# Reading an antibody interface with an SMI1/KNR4 family protein

An aspartate in a short helix stands out on this bacterial SMI1/KNR4 family protein, ringed by polar side chains of the starting antibody Fv. All structures and binding effects described here come from computation, not laboratory measurement.

Target: MIPTYWRNFITVNDIIGCDFEVSEEDDLSQLGADMRIMSIEQCISEATECYPGIVALKEGYVPVAMCLAGSGDYYYIKTTEGENGSLYRVYHDAVDGNHIASSGIEKVLNRYVSLL

Starting Fv: VH: EVQLQESGPSLVKPSQTLSLTCSVTGDSITRHYWSWIRKFPGNKLEYMGYINHHGDAGYHPSLKSRISITRDTSKNQYYLQLNSVTTEDTATYYCASDYGNVWGAGTTVTVSS VL: DIVLTQSPATLSVTPGDSVSLSCRASQSVRSALHWYQQKSHESPRLLIKYASVLMSGIPSRFSGSGSGTDFTLSINSVETEDFGMYFCQQKAIFPKTFGGGTKLEIK

Computed backbone of the complex, before any changes:
């Protein structure tokens, strides 16, 4: 569910609970991102107990960071992209039945390792 | 189907605390984001804040010194508390679900001496 | 705060006319722009989410377009039930904000 490469990334770099900002200029969506890296327990809870995580998981997106900007739109990785994958924002109200609306997912970084 | 219903006083005196309840049926308040929104005379809408699925609240910056949004998961209710009200707080208050895009019917609160 | 400017403030039309309502944001909100309808004595009703996604149960004569800062709600062949207030809302940047509204009224 939560990929080993992500578990290693947050453990090796000791970033669980740490805050990160991506400026409007660097955020590919140009909105800016402000996040706190979740623990594995928090990621699992977000993916299995609430929306949009429940629906996003079916499409290969897993939540990895909470939103600090106040919008409530958490940050995700797409597990099919592997350790060189992108970081995404998934809008919390983007669920459309059993799917996430395509315009409800926006890329923030081409590679999530660029948070460092 | 998700339904929301506001309840509370229709008249509050200046400097008092406005307290409203949103009763939710048809879904658990622990699965989604829930908000308070108000509409002033003159048709201006203001997003006041939310309480998320973990019970964490976020508030409009202009209100954060006097607003509180809380919940009681056993009753499936969430609450608005707005302290130190003035006549400028006269509005129709709505509770709403962001996920289900459902609003309550609204309750009009007048702040008057 | 992101300011949303709606124009026109009032739009007077005859049933059967096609109309466009404008919402302009003070900075980019990407596609995170919703459209609401509010009729007299009713709560707001979500018509369009994410600029262009029509909500279930909303007639197909409604459509939305735009991204970034400029957004449009279009109504093809206005019906008598469509008269009322229309609000845009952005949710990209907290706090969420609403436009001032456009009143659609019968001519």

Numbering runs sequentially along each chain. Binder residues carry VH or VL, and unprefixed residues are the target's. Each mutant is compared with the baseline, the best design so far.

## The helix around D93

Q: How does VL S31Q + VL K91Q alter the interaction with the target?

A: It is predicted to enhance it, and both swaps enter the baseline. In CDR-L1, glutamine rests against S103, which serine only grazes. In CDR-L3, lysine's salt bridges to D73 and D93 give way to a hydrogen bond with D73, while contact with Y91 and D93 persists. Neither swap can be credited alone.

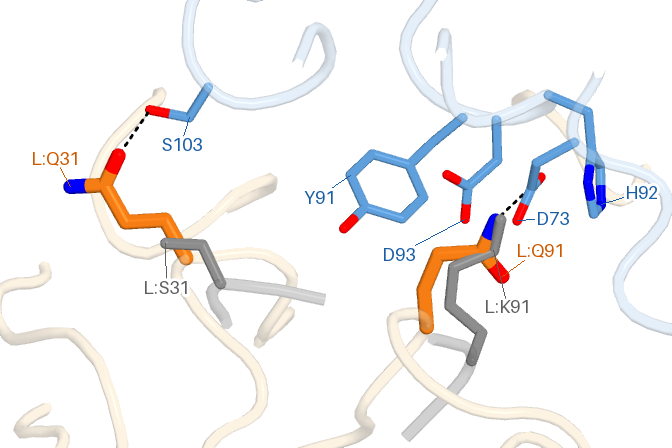
VL K91Q + VL S31Q near D73, D93 and S103, with old side chains gray, new ones orange and target residues blue. Only one of the repeated predictions is pictured each time, with dashes for its possible hydrogen bonds; the text counts only contacts that most of the models share.

Q: A colleague wonders whether VL Q91Y binds better or worse than the baseline. What is your opinion?

A: Far worse, by prediction. Glutamine fits against D73, Y91 and D93, whereas the mutant yields no reliable bound structure. The ring is probably too bulky here.

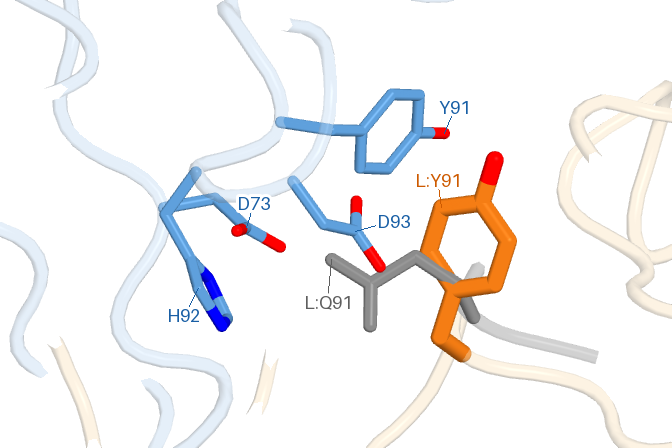
VL Q91Y beside D73, Y91 and D93.

Q: Is VH Y99T likely to improve, impair or maintain binding?

A: It is predicted to improve binding and is kept. This CDR-H3 tyrosine touches D93 and V95, while threonine touches only D93. A smaller side chain may sit more easily against the helix, but the contacts, which only dwindle, do not explain the gain.

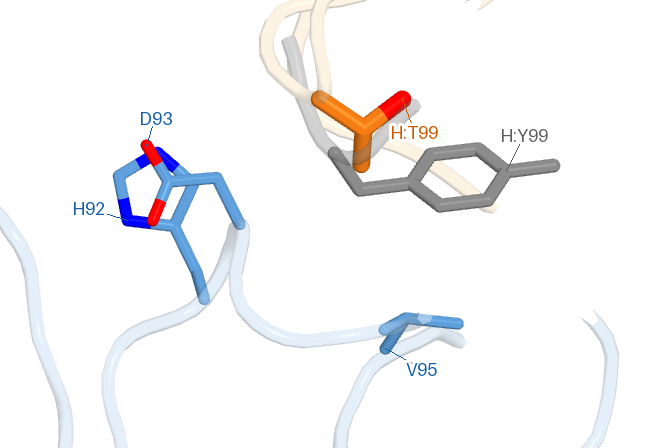
VH Y99T beside H92, D93 and V95.

## The glycine-rich loop and H92

Q: Can VH Y50T out-bind the baseline?

A: No, it is predicted to fall far short. This CDR-H2 tyrosine lies against S71 and hydrogen-bonds to the backbone of G70 and G72. Threonine makes no lasting contact, presumably because its hydroxyl cannot reach the loop.

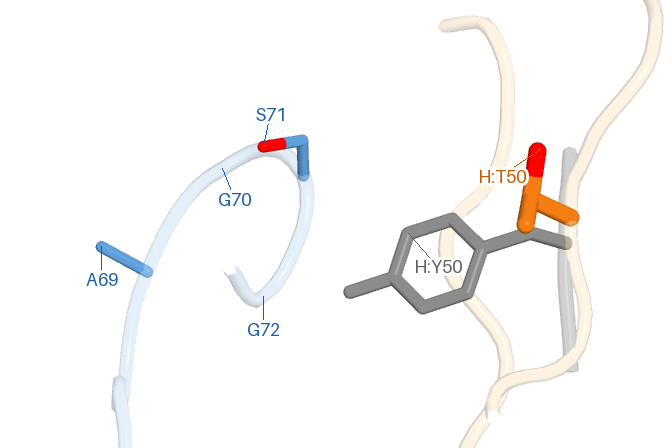
VH Y50T facing G70, S71 and G72.

Q: How does VH D98L compare with the baseline?

A: It is expected to underperform badly. The CDR-H3 aspartate hydrogen-bonds to H92. Leucine still touches H92, but its side chain cannot hydrogen-bond, leaving only a backbone link. VH Y33 and VH Y50 also lose bonds to the glycine-rich loop, suggesting that the disturbance spreads.

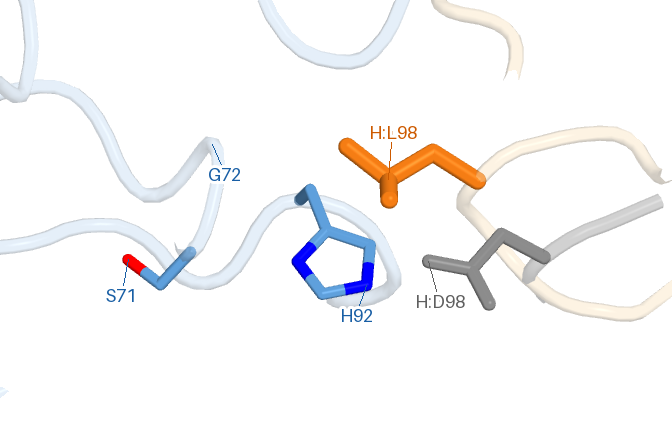
VH D98L near S71, G72 and H92.

Q: What does VH Y33E do to the interaction?

A: It greatly diminishes it in the model. The CDR-H1 tyrosine lies against H92 and bonds to the G72 backbone, while glutamate merely brushes both. It lacks the ring, and its charge probably suits this acidic target poorly.

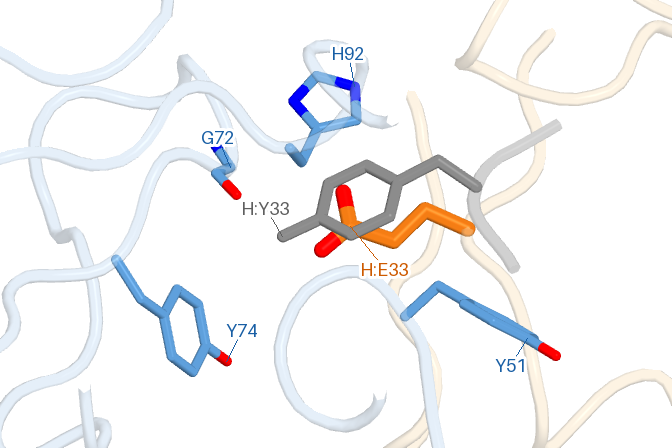
VH Y33E near G72, Y74 and H92.

## The centre and its flanks

Q: Your colleague asks whether VL Y50S binds more strongly or more weakly. Which is it?

A: Predicted binding is weaker. This CDR-L2 tyrosine spreads across A94, A101, S103 and G104, whereas serine only skims A101 and S103. Such small target residues likely need a broad side chain to cover them.

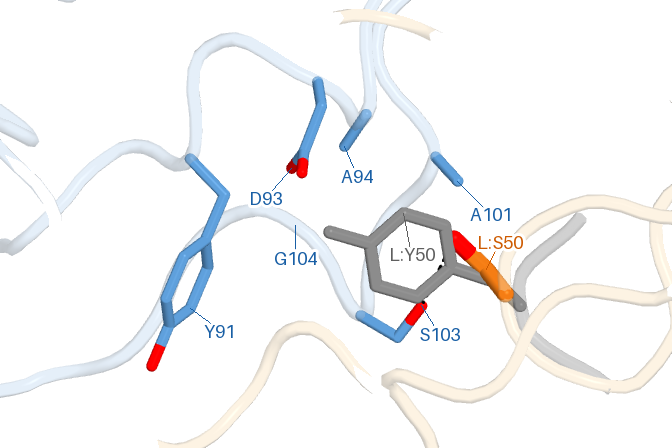
VL Y50S facing A94, A101, S103 and G104.

Q: Estimate whether VH Y33W + VL R30N improves, impairs or maintains binding.

A: The pair is predicted to impair it severely. Tryptophan touches G72 and H92 but loses the bond to the G72 backbone. In CDR-L1, asparagine replaces arginine's salt bridge to E106 with hydrogen bonds to E106 and the S29 backbone. Either swap, or both, could be responsible.

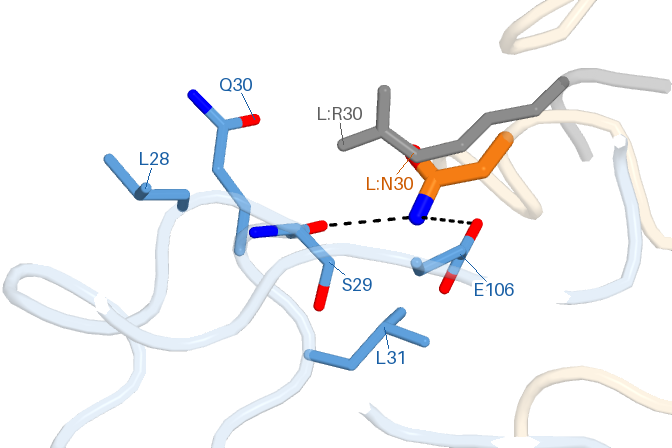
VL R30N near S29, L31 and E106.

Q: Can VH D98F out-bind the baseline?

A: No, it falls far short in the prediction, with no dependable binding arrangement emerging. Like leucine, phenylalanine is larger than aspartate and nonpolar, so H92 seems to need a compact polar partner.

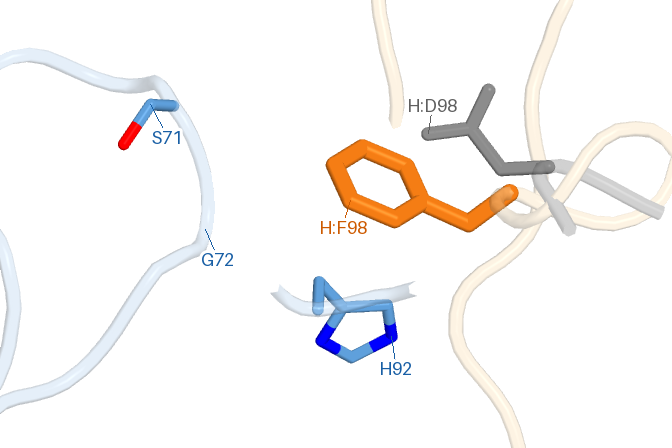
VH D98F near S71, G72 and H92.

Q: Evaluate VH N101M against the baseline.

A: It is expected to underperform. This CDR-H3 asparagine just grazes V95, while methionine leans on D96. A greasy side chain is a poor match for a carboxylate, though that alone may not explain the loss.

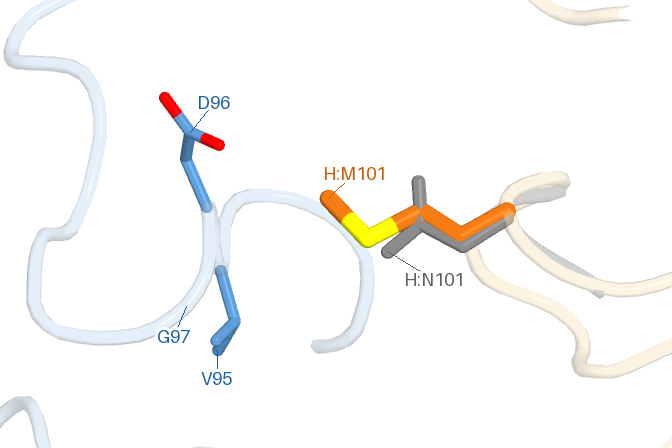
VH N101M beside V95 and D96.

Q: How does VH G58S alter the interaction?

A: It enhances the modelled interaction and joins the baseline. Both residues make only marginal contact with G70 from CDR-H2. Elsewhere, VH Y33 settles against G72, VH H53 against Y74 and VL Y50 against D93. The benefit may be indirect, with serine steadying a backbone that glycine leaves flexible.

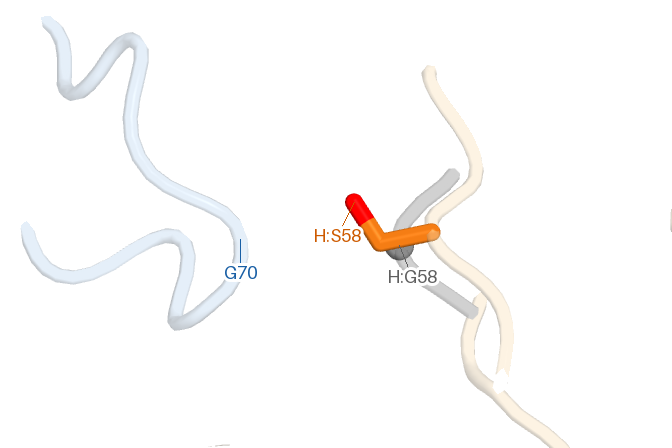
VH G58S beside G70.

## Where the tyrosines meet the target

Q: A colleague is unsure how VH Y33H binds relative to the baseline. What do you think?

A: It is predicted to bind more poorly. Histidine keeps contact with G72 and H92 but loses the backbone hydrogen bond. It costs less than glutamate does, suggesting that a ring does part of the job and tyrosine's hydroxyl the rest.

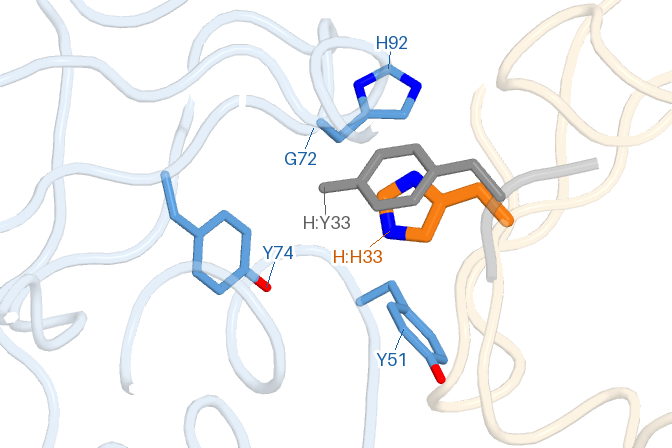
VH Y33H near G72, Y74 and H92.

Q: Would VH Y50D improve, impair or maintain binding?

A: It sharply impairs predicted binding. Like threonine, aspartate has no stable hold on the loop and is probably too short. VH S58 gains a bond to the G70 backbone, but this does not compensate.

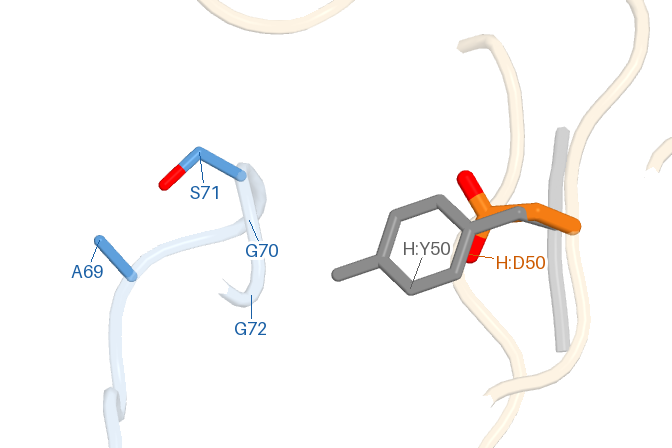
VH Y50D facing G70, S71 and G72.

Q: Can VL Y50W out-bind the baseline?

A: No, its computed binding falls short. Tryptophan covers the same patch and adds A101, but lacks the hydrogen bond that tyrosine now makes to D93. VL H34 loses its bond to D93 too. Taken with the serine result, this suggests that both coverage and a well-placed hydroxyl matter.

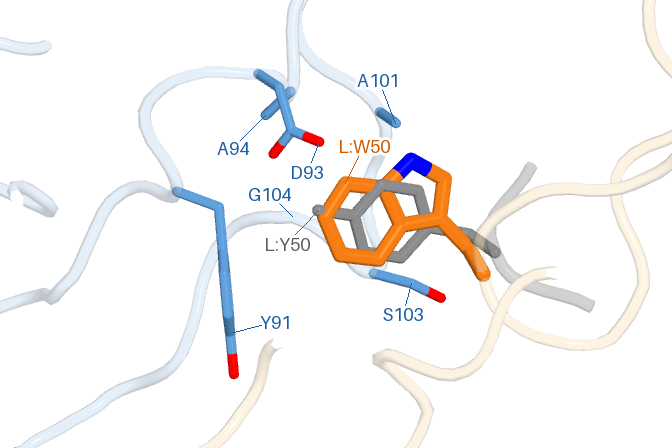
VL Y50W facing Y91, D93, A94 and S103.

## D93 and the edges of the site

Q: How does VL Q91S compare with the baseline?

A: It is predicted to outperform it and is carried forward. Glutamine by now simply rests against D93, whereas serine hydrogen-bonds to it. VL K49 gains a bond to the V95 backbone, although VL H34 lets go of D93. As with the tyrosine result, the inference is that this spot prefers a small polar side chain.

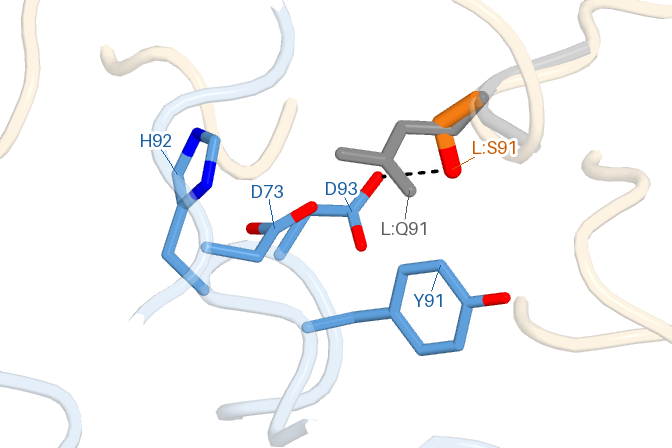
VL Q91S beside D73, Y91 and D93.

Q: What effect does VH S58T + VL M55I have on the interaction?

A: Predicted binding is essentially unaltered, so the baseline stays. Threonine makes fuller contact with G70, while isoleucine in CDR-L2 draws back from D96, which gains a bond from VH N101. The swaps may each be neutral or may cancel.

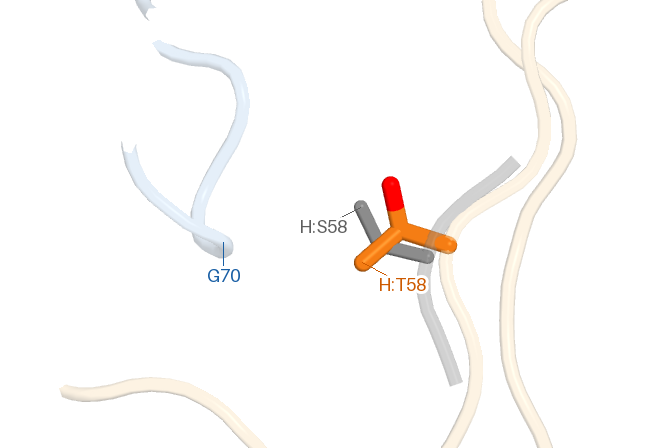
VH S58T beside G70.

Q: Your colleague wants an opinion on VH Y50R. Does it bind better or worse?

A: Worse, according to the model. Tyrosine now bonds to the backbone of G70, S71 and G72. Arginine retains only the S71 bond, and VL F94 loses contact with the loop. Its reach may explain why it costs less than threonine or aspartate.

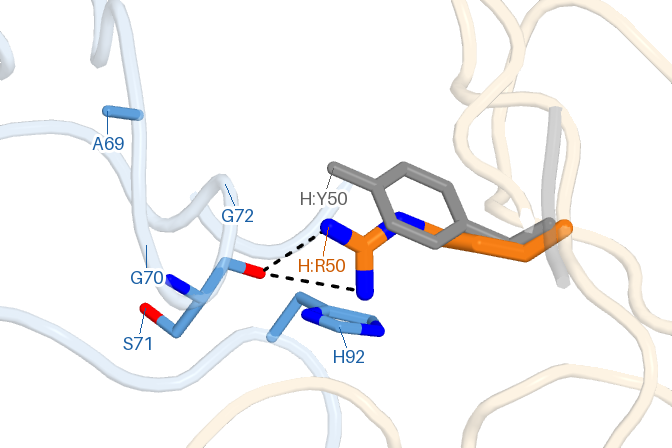
VH Y50R facing G70, S71 and G72.

Q: On the current baseline, does VH N101M improve, impair or maintain binding?

A: It is expected to roughly maintain it, and the baseline stands. Asparagine now bonds to the V95 backbone, while methionine only brushes V95 and D96. The contacts do not explain why this swap is tolerated here but not earlier.

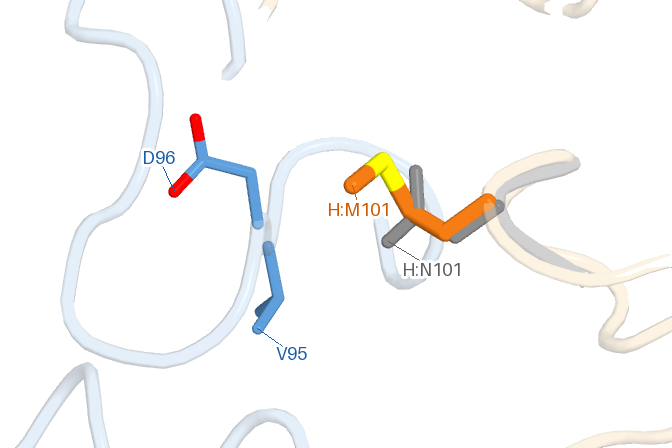
VH N101M beside V95 and D96.

## The whole interface

The best design combines VH G58S + VH Y99T + VL S31Q + VL K91S and is predicted to bind far better than the start.

Final Fv: VH: EVQLQESGPSLVKPSQTLSLTCSVTGDSITRHYWSWIRKFPGNKLEYMGYINHHGDASYHPSLKSRISITRDTSKNQYYLQLNSVTTEDTATYYCASDTGNVWGAGTTVTVSS VL: DIVLTQSPATLSVTPGDSVSLSCRASQSVRQALHWYQQKSHESPRLLIKYASVLMSGIPSRFSGSGSGTDFTLSINSVETEDFGMYFCQQSAIFPKTFGGGTKLEIK

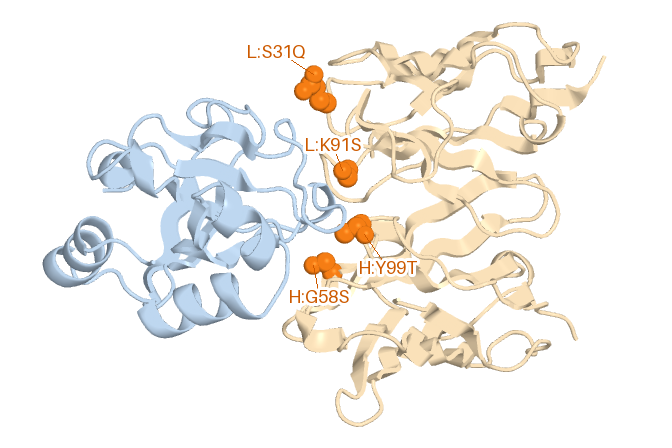
The final complex, with the target pale blue, the binder pale orange and side chains that differ from the start as orange spheres.

The predictions favor tyrosines at VH 33 and VH 50, where they bond to the backbone of the G70–G72 loop, and at VL 50, where the ring covers small residues and the hydroxyl reaches D93. They favor compact polar residues against the helix: aspartate at VH 98 for H92, and serine at VL 91 and threonine at VH 99 for D93. Serine also beats glycine at VH 58.

The modelled interface further pairs VL K96 with D93, VL R30 with E106, and VH H53 and VH H54 with E46, though no mutant isolates their contributions. The predictions disfavor replacing any of the three tyrosines, even with another ring, and argue against bulk at VL 91 or hydrophobic side chains at VH 98.